# A nanobody against a 4Fe-4S dicluster protein

The surface this nanobody covers is built largely from loops, with positively charged arginines and lysines around a hydrophobic patch of proline and phenylalanine. It belongs to a 4Fe-4S dicluster domain-containing protein from a Bacillota bacterium. All structures and binding effects here are computed, not measured.

Target sequence: MIKLQVKPDRCTGCRSCEVACSLVHSGGCLPKEGRLWIEPKENATAFKPHICRQCRRPRCAAACPSGALVPLPEGGARLDPEKCSGCGCCVEACPFGYLRLSSLTNTPLICDLCSDRPGGPACAETCGEKAVVVKEV

Starting nanobody: QVQLVESGGGLVQPGGSLRLSCAASGSSFTYDLMGWYRQAPGEQRESVASMDEDGWTRYADSVKGRFTISRDNAKNTVALQMNSLKPEDTAVYYCHADYYDDTYDEMYWGQGTQVTVSS

Co-folded model of the target and the binder:
Amino acid sequence: MIKLQVKPDRCTGCRSCEVACSLVHSGGCLPKEGRLWIEPKENATAFKPHICRQCRRPRCAAACPSGALVPLPEGGARLDPEKCSGCGCCVEACPFGYLRLSSLTNTPLICDLCSDRPGGPACAETCGEKAVVVKEV
Amino acid sequence: QVQLVESGGGLVQPGGSLRLSCAASGSSFTYDLMGWYRQAPGEQRESVASMDEDGWTRYADSVKGRFTISRDNAKNTVALQMNSLKPEDTAVYYCHADYYDDTYDEMYWGQGTQVTVSS
Repeated sequence: MIKLQVKPDRCTGCRSCEVACSLVHSGGCLPKEGRLWIEPKENATAFKPHICRQCRRPRCAAACPSGALVPLPEGGARLDPEKCSGCGCCVEACPFGYLRLSSLTNTPLICDLCSDRPGGPACAETCGEKAVVVKEV
Repeated sequence: QVQLVESGGGLVQPGGSLRLSCAASGSSFTYDLMGWYRQAPGEQRESVASMDEDGWTRYADSVKGRFTISRDNAKNTVALQMNSLKPEDTAVYYCHADYYDDTYDEMYWGQGTQVTVSS
């Protein structure tokens, strides 16, 4: 079982992780459609990759009125897009503010740890500074 | 056992300022998120401001520019400086702290402190 660990003091703000994530999940270089994003401090003096914490009791899933976000036993939530109404309740429920809706599908851009990808999380694979790393749990 | 204790609430005139403080005791770990929620009578509890363990902040739109959250990880304290207060800021304010790890996922709440803004 894996999770992602973020080490913001190593992040240079290159945004390769946003591109890699969008290529895996959206099929194109569409950083706004990535399931993570880089937040710069005000004056761009430091950067942080904002990535889903895979909460054991995900508030995003608890807030979903249609049951489209299903919590997983190992943490995080799975999206069933056929049930999603696009209401955005999950976005508001995330206490970290890490969730947003896709402009293409109007569904939440929720990280799945690249579970269907043989190489694992693409964001960690591409991060040369190791600001995003895979953590065994 | 973790306890969160708020202080600093009270009655203030519109345009005034208050500083809320919250101390968490009963644990040695650094919380992943600390912050403030508020609840006015007849309304749902809403997020006001939060700060993660790395100092990254989130504010409700209604308080941006007026409220400032700060945190001392060594003391496990969080504070909310509230300036330019309006009657609509009247609510019970709750300190909130979240701790997440690979086996443990806990949310802690304070008892609340009343903030009243009225002429």

Each mutant is made from, and compared with, the best design so far, initially the starting nanobody. Mutated residues are always the nanobody's, and the residues they touch are the target's.

## Contacts across the binding loops

Asp32 forms a salt bridge with Arg53 and rests on Phe96. Arg58 hydrogen-bonds to the Pro95 backbone and touches Gly97, while Asp102 pairs with Lys135 and bonds through its backbone to Arg56. How does changing aspartate 32 to leucine, arginine 58 to methionine and aspartate 102 to tyrosine affect complex formation?

It is predicted to be strongly disfavoured, with no reliable binding pose. Losing charges that complement the target may be responsible.

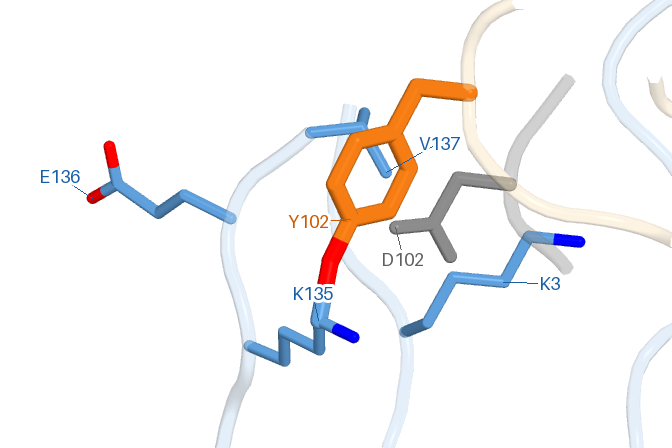
Aspartate 102 (gray) to tyrosine (orange), with target residues including Lys135 and Val137 in blue. Only one of the repeated predictions is pictured each time, with dashes for its possible hydrogen bonds; the discussion ignores those that don't recur across predictions.

Trp56 lies against Glu39, Lys41, Ala46, Phe47 and Lys48. His96 hydrogen-bonds to Arg59, and Asp105 to the backbone of Arg56 and Arg57. Does predicted binding rise, fall or hold on changing tryptophan 56 to phenylalanine, histidine 96 to tryptophan and aspartate 105 to valine?

Predicted binding falls sharply, and no convincing complex emerges. The smaller ring at 56 and the loss of polar partners could each contribute.

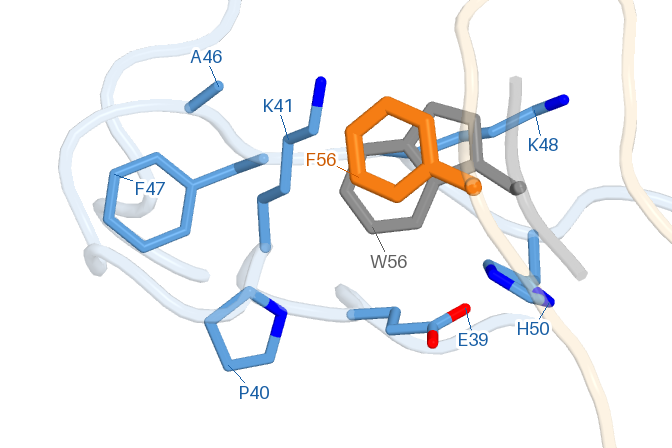
Tryptophan 56 to phenylalanine, near target Glu39, Lys41, Phe47 and Lys48.

Trp56 covers that same broad patch, Glu106 grazes Arg57, and Met107 rests on Arg59. Is weaker binding expected from tryptophan 56 to tyrosine, glutamate 106 to aspartate and methionine 107 to alanine?

Yes, much weaker binding is predicted. The nanobody cannot be placed confidently, perhaps because each replacement offers less surface.

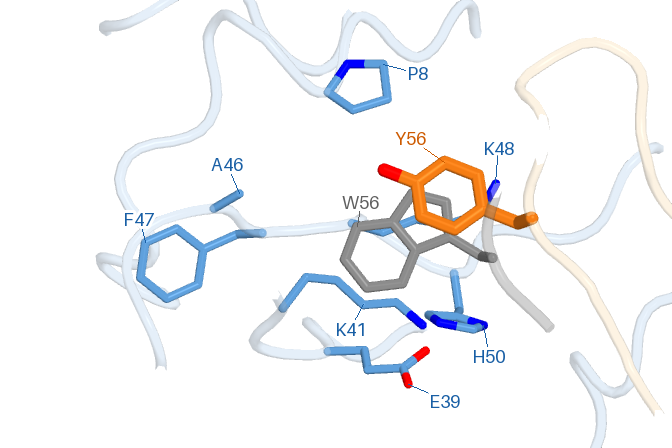
Tryptophan 56 to tyrosine, near target Pro8, Glu39, Lys41 and Lys48.

Thr103, in the third binding loop (CDR3), only brushes Arg56. What does threonine 103 to proline do to complex formation?

It is predicted to be heavily disfavoured, without a dependable pose. Since little contact is at stake, proline probably distorts the loop's backbone.

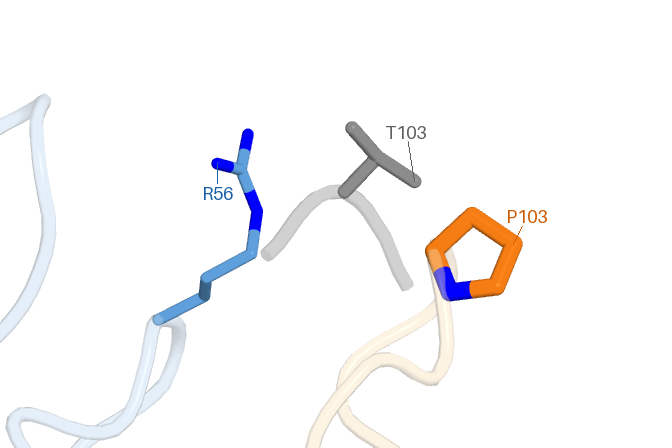
Threonine 103 to proline, laid onto the earlier design's pose beside target Arg56.

Leu33 in CDR1 sits on Pro95 and Phe96, while Thr103 and Glu106 skim Arg56 and Arg57, respectively. Is computed binding increased, decreased or unchanged by leucine 33 to alanine, threonine 103 to proline and glutamate 106 to aspartate?

Computed binding is greatly decreased, and the pose is uncertain. The proline is damaging by itself, so this says little about the other mutations.

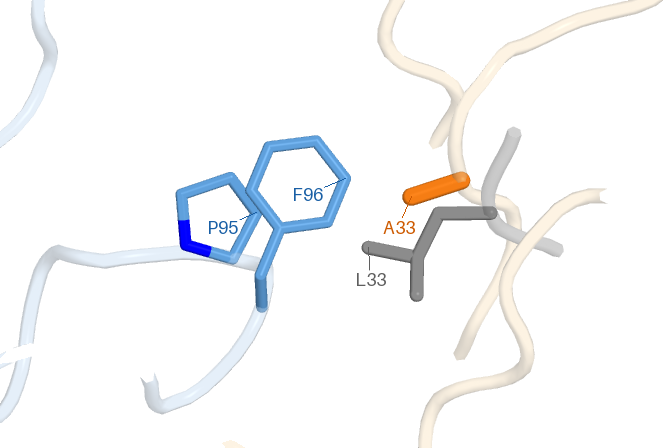
Leucine 33 to alanine, with target Pro95 and Phe96.

## CDR3 and the target's arginine-rich stretch

Met107 leans on Arg59. Is methionine 107 to phenylalanine predicted to weaken binding?

No, better binding is expected, and this mutant becomes the best design so far. Phe107 contacts Arg57 as well as Arg59, although the nanobody's Asp54 leaves target Pro8. A flat ring plausibly suits arginine's long chain and planar tip.

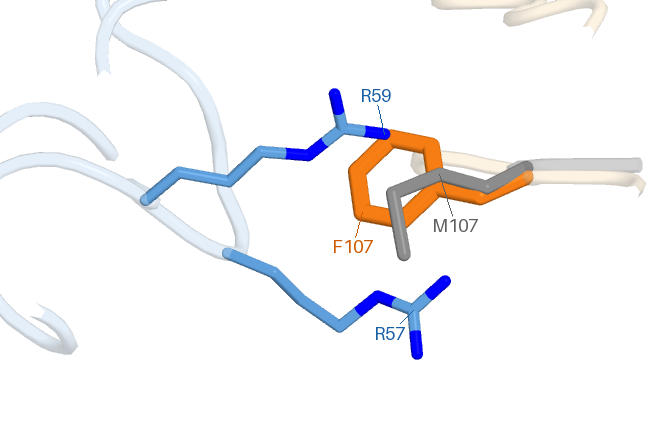
Methionine 107 to phenylalanine, with target Arg57 and Arg59.

With Phe107 carried forward, the backbone of Thr103 hydrogen-bonds to Arg56. How does complex formation respond to threonine 103 to tyrosine?

It is predicted to be disfavoured. Tyr103 has only glancing contact with Arg56, though the contacts alone do not explain the decline.

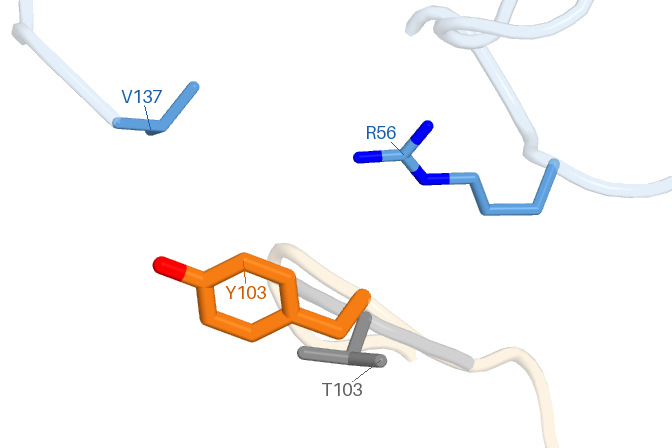
Threonine 103 to tyrosine, with target Arg56 and Val137.

Asp32 pairs with Arg53, Tyr100 lies against Cys55 and Phe96, and Thr103 bonds to Arg56. Does modelled binding rise, fall or hold with aspartate 32 to serine, tyrosine 100 to serine and threonine 103 to tyrosine?

Predicted binding falls. Ser32 touches Phe96, Ser100 finds no lasting partner, and Tyr103 grazes Arg56. The nanobody's Trp56 and Asp105 gain contact with Ala46 and Cys55, respectively. Tyr103 alone is unfavourable, so the serines' share is unclear.

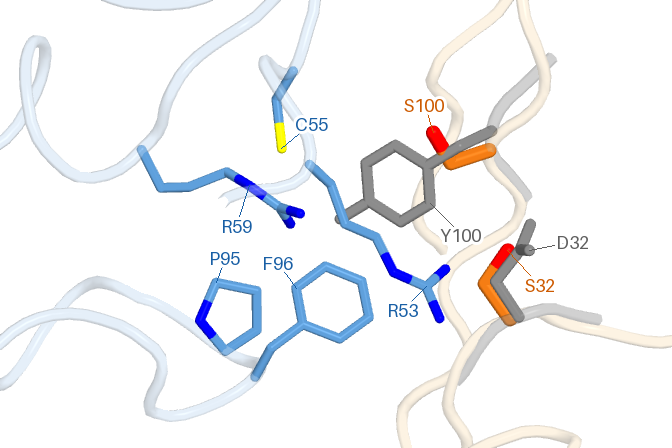
Tyrosine 100 and aspartate 32 to serine, with target Arg53, Cys55 and Phe96.

Is weaker binding expected from tyrosine 100 to serine alone, replacing the ring that meets Cys55 and Phe96?

Yes, far weaker binding is predicted. Ser100 again has no consistent contact, suggesting that losing this packing is costly when nothing compensates.

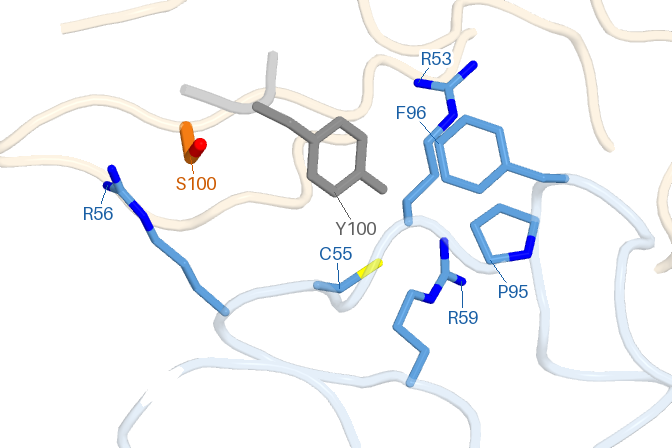
Tyrosine 100 to serine, with target Cys55, Pro95 and Phe96.

Tyr100 meets Cys55 and Phe96, Glu106 has no regular partner, and Phe107 covers Arg57 and Arg59. How do tyrosine 100 to threonine, glutamate 106 to asparagine and phenylalanine 107 to tryptophan affect complex formation?

It is predicted to be disfavoured. Thr100 keeps only Cys55, Asn106 brushes Arg57, and Trp107 retains the arginines. Elsewhere on the nanobody, Asp32 gains Phe96 and His96 bonds to Arg59, but Asp105 loses its bond to the Arg57 backbone. The losses apparently outweigh the gains.

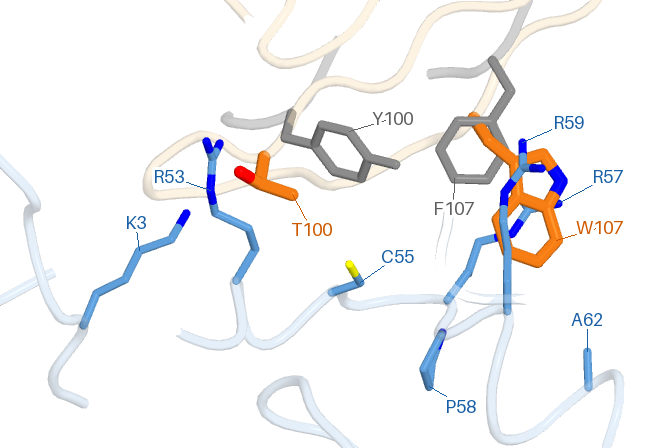
Tyrosine 100 to threonine and phenylalanine 107 to tryptophan, with target Cys55, Arg57 and Arg59.

## Salt bridges and backbone contacts

Asp52 in CDR2 forms a salt bridge with Lys48. Is modelled binding increased, decreased or unchanged by aspartate 52 to proline?

Modelled binding is greatly decreased, with no trustworthy pose. Proline removes the charge and may also bend the loop.

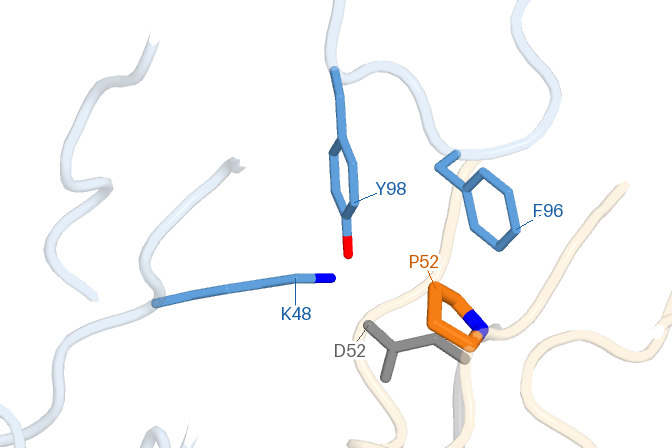
Aspartate 52 to proline, with target Lys48, Phe96 and Tyr98.

Thr103 bonds through its backbone to Arg56. Is threonine 103 to phenylalanine predicted to weaken binding?

No, comparable binding is expected, and threonine stays. Phe103 merely skims Arg56, so that bond seems dispensable. Why tyrosine fares worse is not evident from the contacts.

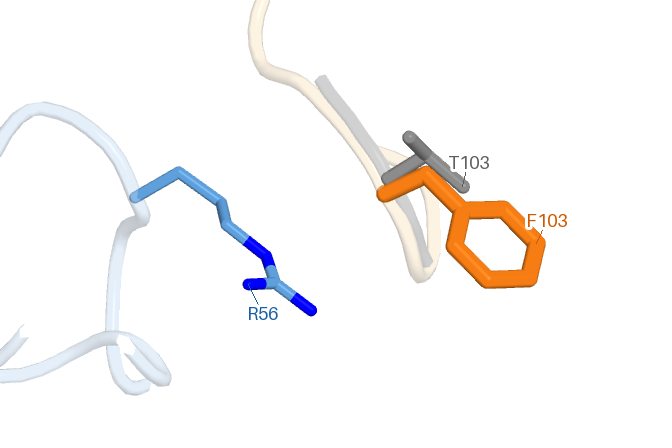
Threonine 103 to phenylalanine, with target Arg56.

Leu33 covers Pro95 and Phe96, Thr103 bonds to Arg56, and Phe107 meets Arg57 and Arg59. What happens to complex formation with leucine 33 to proline, threonine 103 to glutamate and phenylalanine 107 to methionine?

It is predicted to be strongly disfavoured, and no clear pose emerges. Restoring methionine presumably surrenders the earlier gain, while proline may disturb the packing of CDR1.

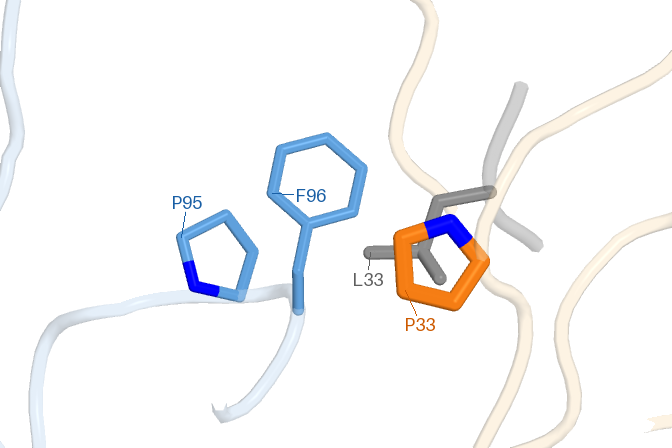
Leucine 33 to proline, with target Pro95 and Phe96.

Arg58 now bonds to the Cys94 backbone and lies against Phe96 and Gly97, while Thr103 and Phe107 engage the arginine-rich stretch. Does computed binding rise, fall or hold with arginine 58 to tyrosine, threonine 103 to asparagine and phenylalanine 107 to glutamate?

Predicted binding falls steeply, leaving the pose unresolved. Lost packing at 58 or 107 could be the cause, but the effects cannot be separated.

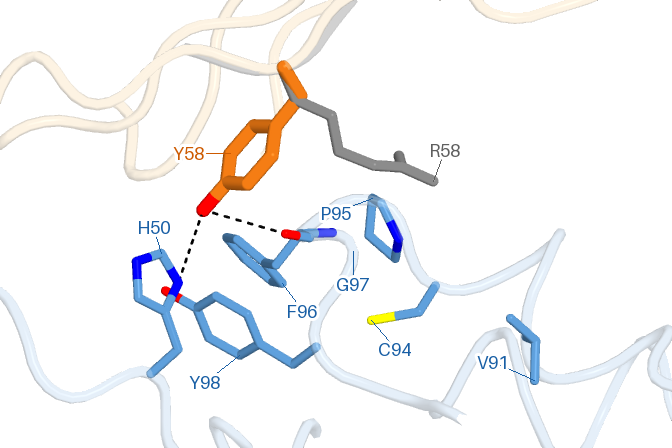
Arginine 58 to tyrosine, with target Cys94, Phe96 and Gly97.

Asp105 rests on Arg56, hydrogen-bonds to the backbone of Arg56 and Arg57, and engages Arg57 through its own backbone. Is weaker binding expected from aspartate 105 to glycine?

Yes, much weaker binding is predicted, with no reliable complex. Glycine lacks the hydrogen-bonding side chain and probably loosens CDR3.

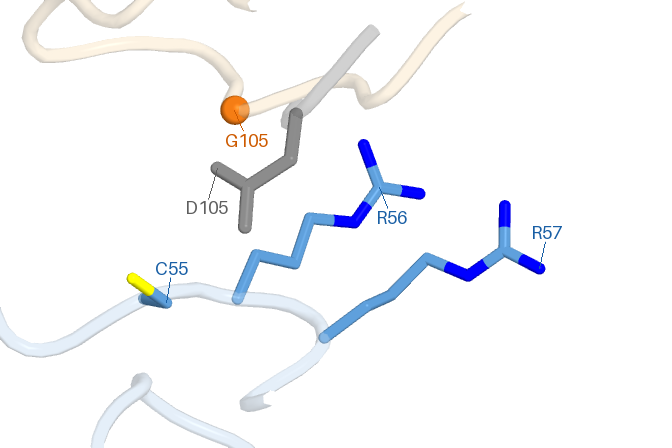
Aspartate 105 to glycine, with target Cys55, Arg56 and Arg57.

Asp102 pairs with Lys135, touches Val137 and bonds through its backbone to Arg56. How does aspartate 102 to serine affect complex formation?

It is predicted to be strongly disfavoured. Ser102 keeps only Val137. The nanobody's Asp32, Asp54 and Asp105 pick up Phe96, Pro8 and Cys55, respectively, but this seems a poor substitute for the salt bridge and backbone bond.

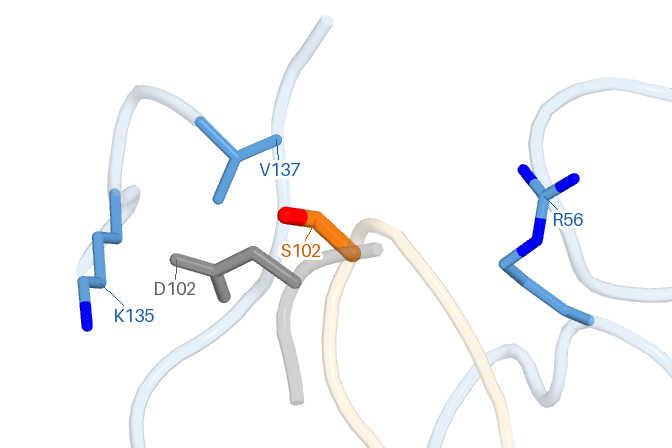
Aspartate 102 to serine, with target Arg56, Lys135 and Val137.

## Around the target's Pro95 and Phe96

Asp32 pairs with Arg53 and Asp98 with Arg59, while Tyr100 lies against Cys55 and Phe96. Is predicted binding increased, decreased or unchanged by aspartate 32 to serine, aspartate 98 to valine and tyrosine 100 to serine?

Predicted binding is increased, and all three mutations are kept. Ser32 hydrogen-bonds to Arg53 and touches Phe96, Val98 settles on Pro95 and Phe96, and Ser100 grazes Arg53. In CDR2, Asp54 and Trp56 reach Pro8, and Trp56 bonds to the Glu39 backbone. In CDR3, Asp102 loses its bond to Arg56 and Phe107 leaves Arg57. Both serines appear in an earlier, poorer mutant, so valine may supply the hydrophobic contact that Tyr100 provided. That mutant also carries Tyr103, however, so valine's role is not isolated.

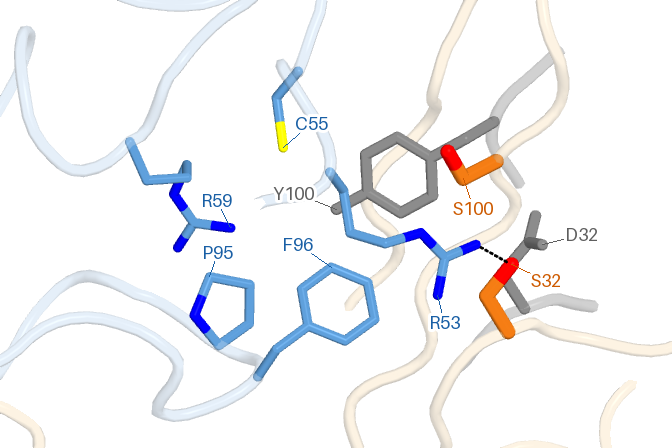
Tyrosine 100 and aspartate 32 to serine, with target Arg53, Pro95 and Phe96.

## The whole interface

The best design overall combines aspartate 32 to serine, aspartate 98 to valine, tyrosine 100 to serine and methionine 107 to phenylalanine. It is predicted to bind far better than the starting nanobody, with moderate confidence in the modelled interface.

Final nanobody: QVQLVESGGGLVQPGGSLRLSCAASGSSFTYSLMGWYRQAPGEQRESVASMDEDGWTRYADSVKGRFTISRDNAKNTVALQMNSLKPEDTAVYYCHAVYSDDTYDEFYWGQGTQVTVSS

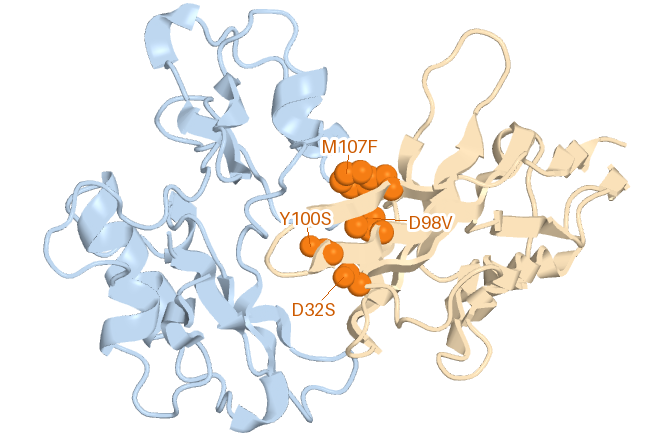
The final complex, with the target pale blue, the nanobody pale orange and mutated side chains as orange spheres.

The predictions favour aspartates at nanobody positions 52, 102 and 105, facing the target's Lys48, Lys135 and Arg56 backbone, respectively. They also favour phenylalanine over methionine at 107, against Arg59. Hydrophobic side chains at 33 and 98 cover Pro95 and Phe96, tryptophan at 56 spans the patch around Lys41 and Phe47, and arginine at 58 meets Gly97, though the evidence for these positions comes only from combined mutations.

The predictions argue against proline at nanobody positions 52 and 103, tyrosine at 103, serine at 102 and glycine at 105. They favour a small residue at 100 only in company with Ser32 and Val98, which suggests that a binder should keep the target's hydrophobic patch covered while satisfying the lysines around it.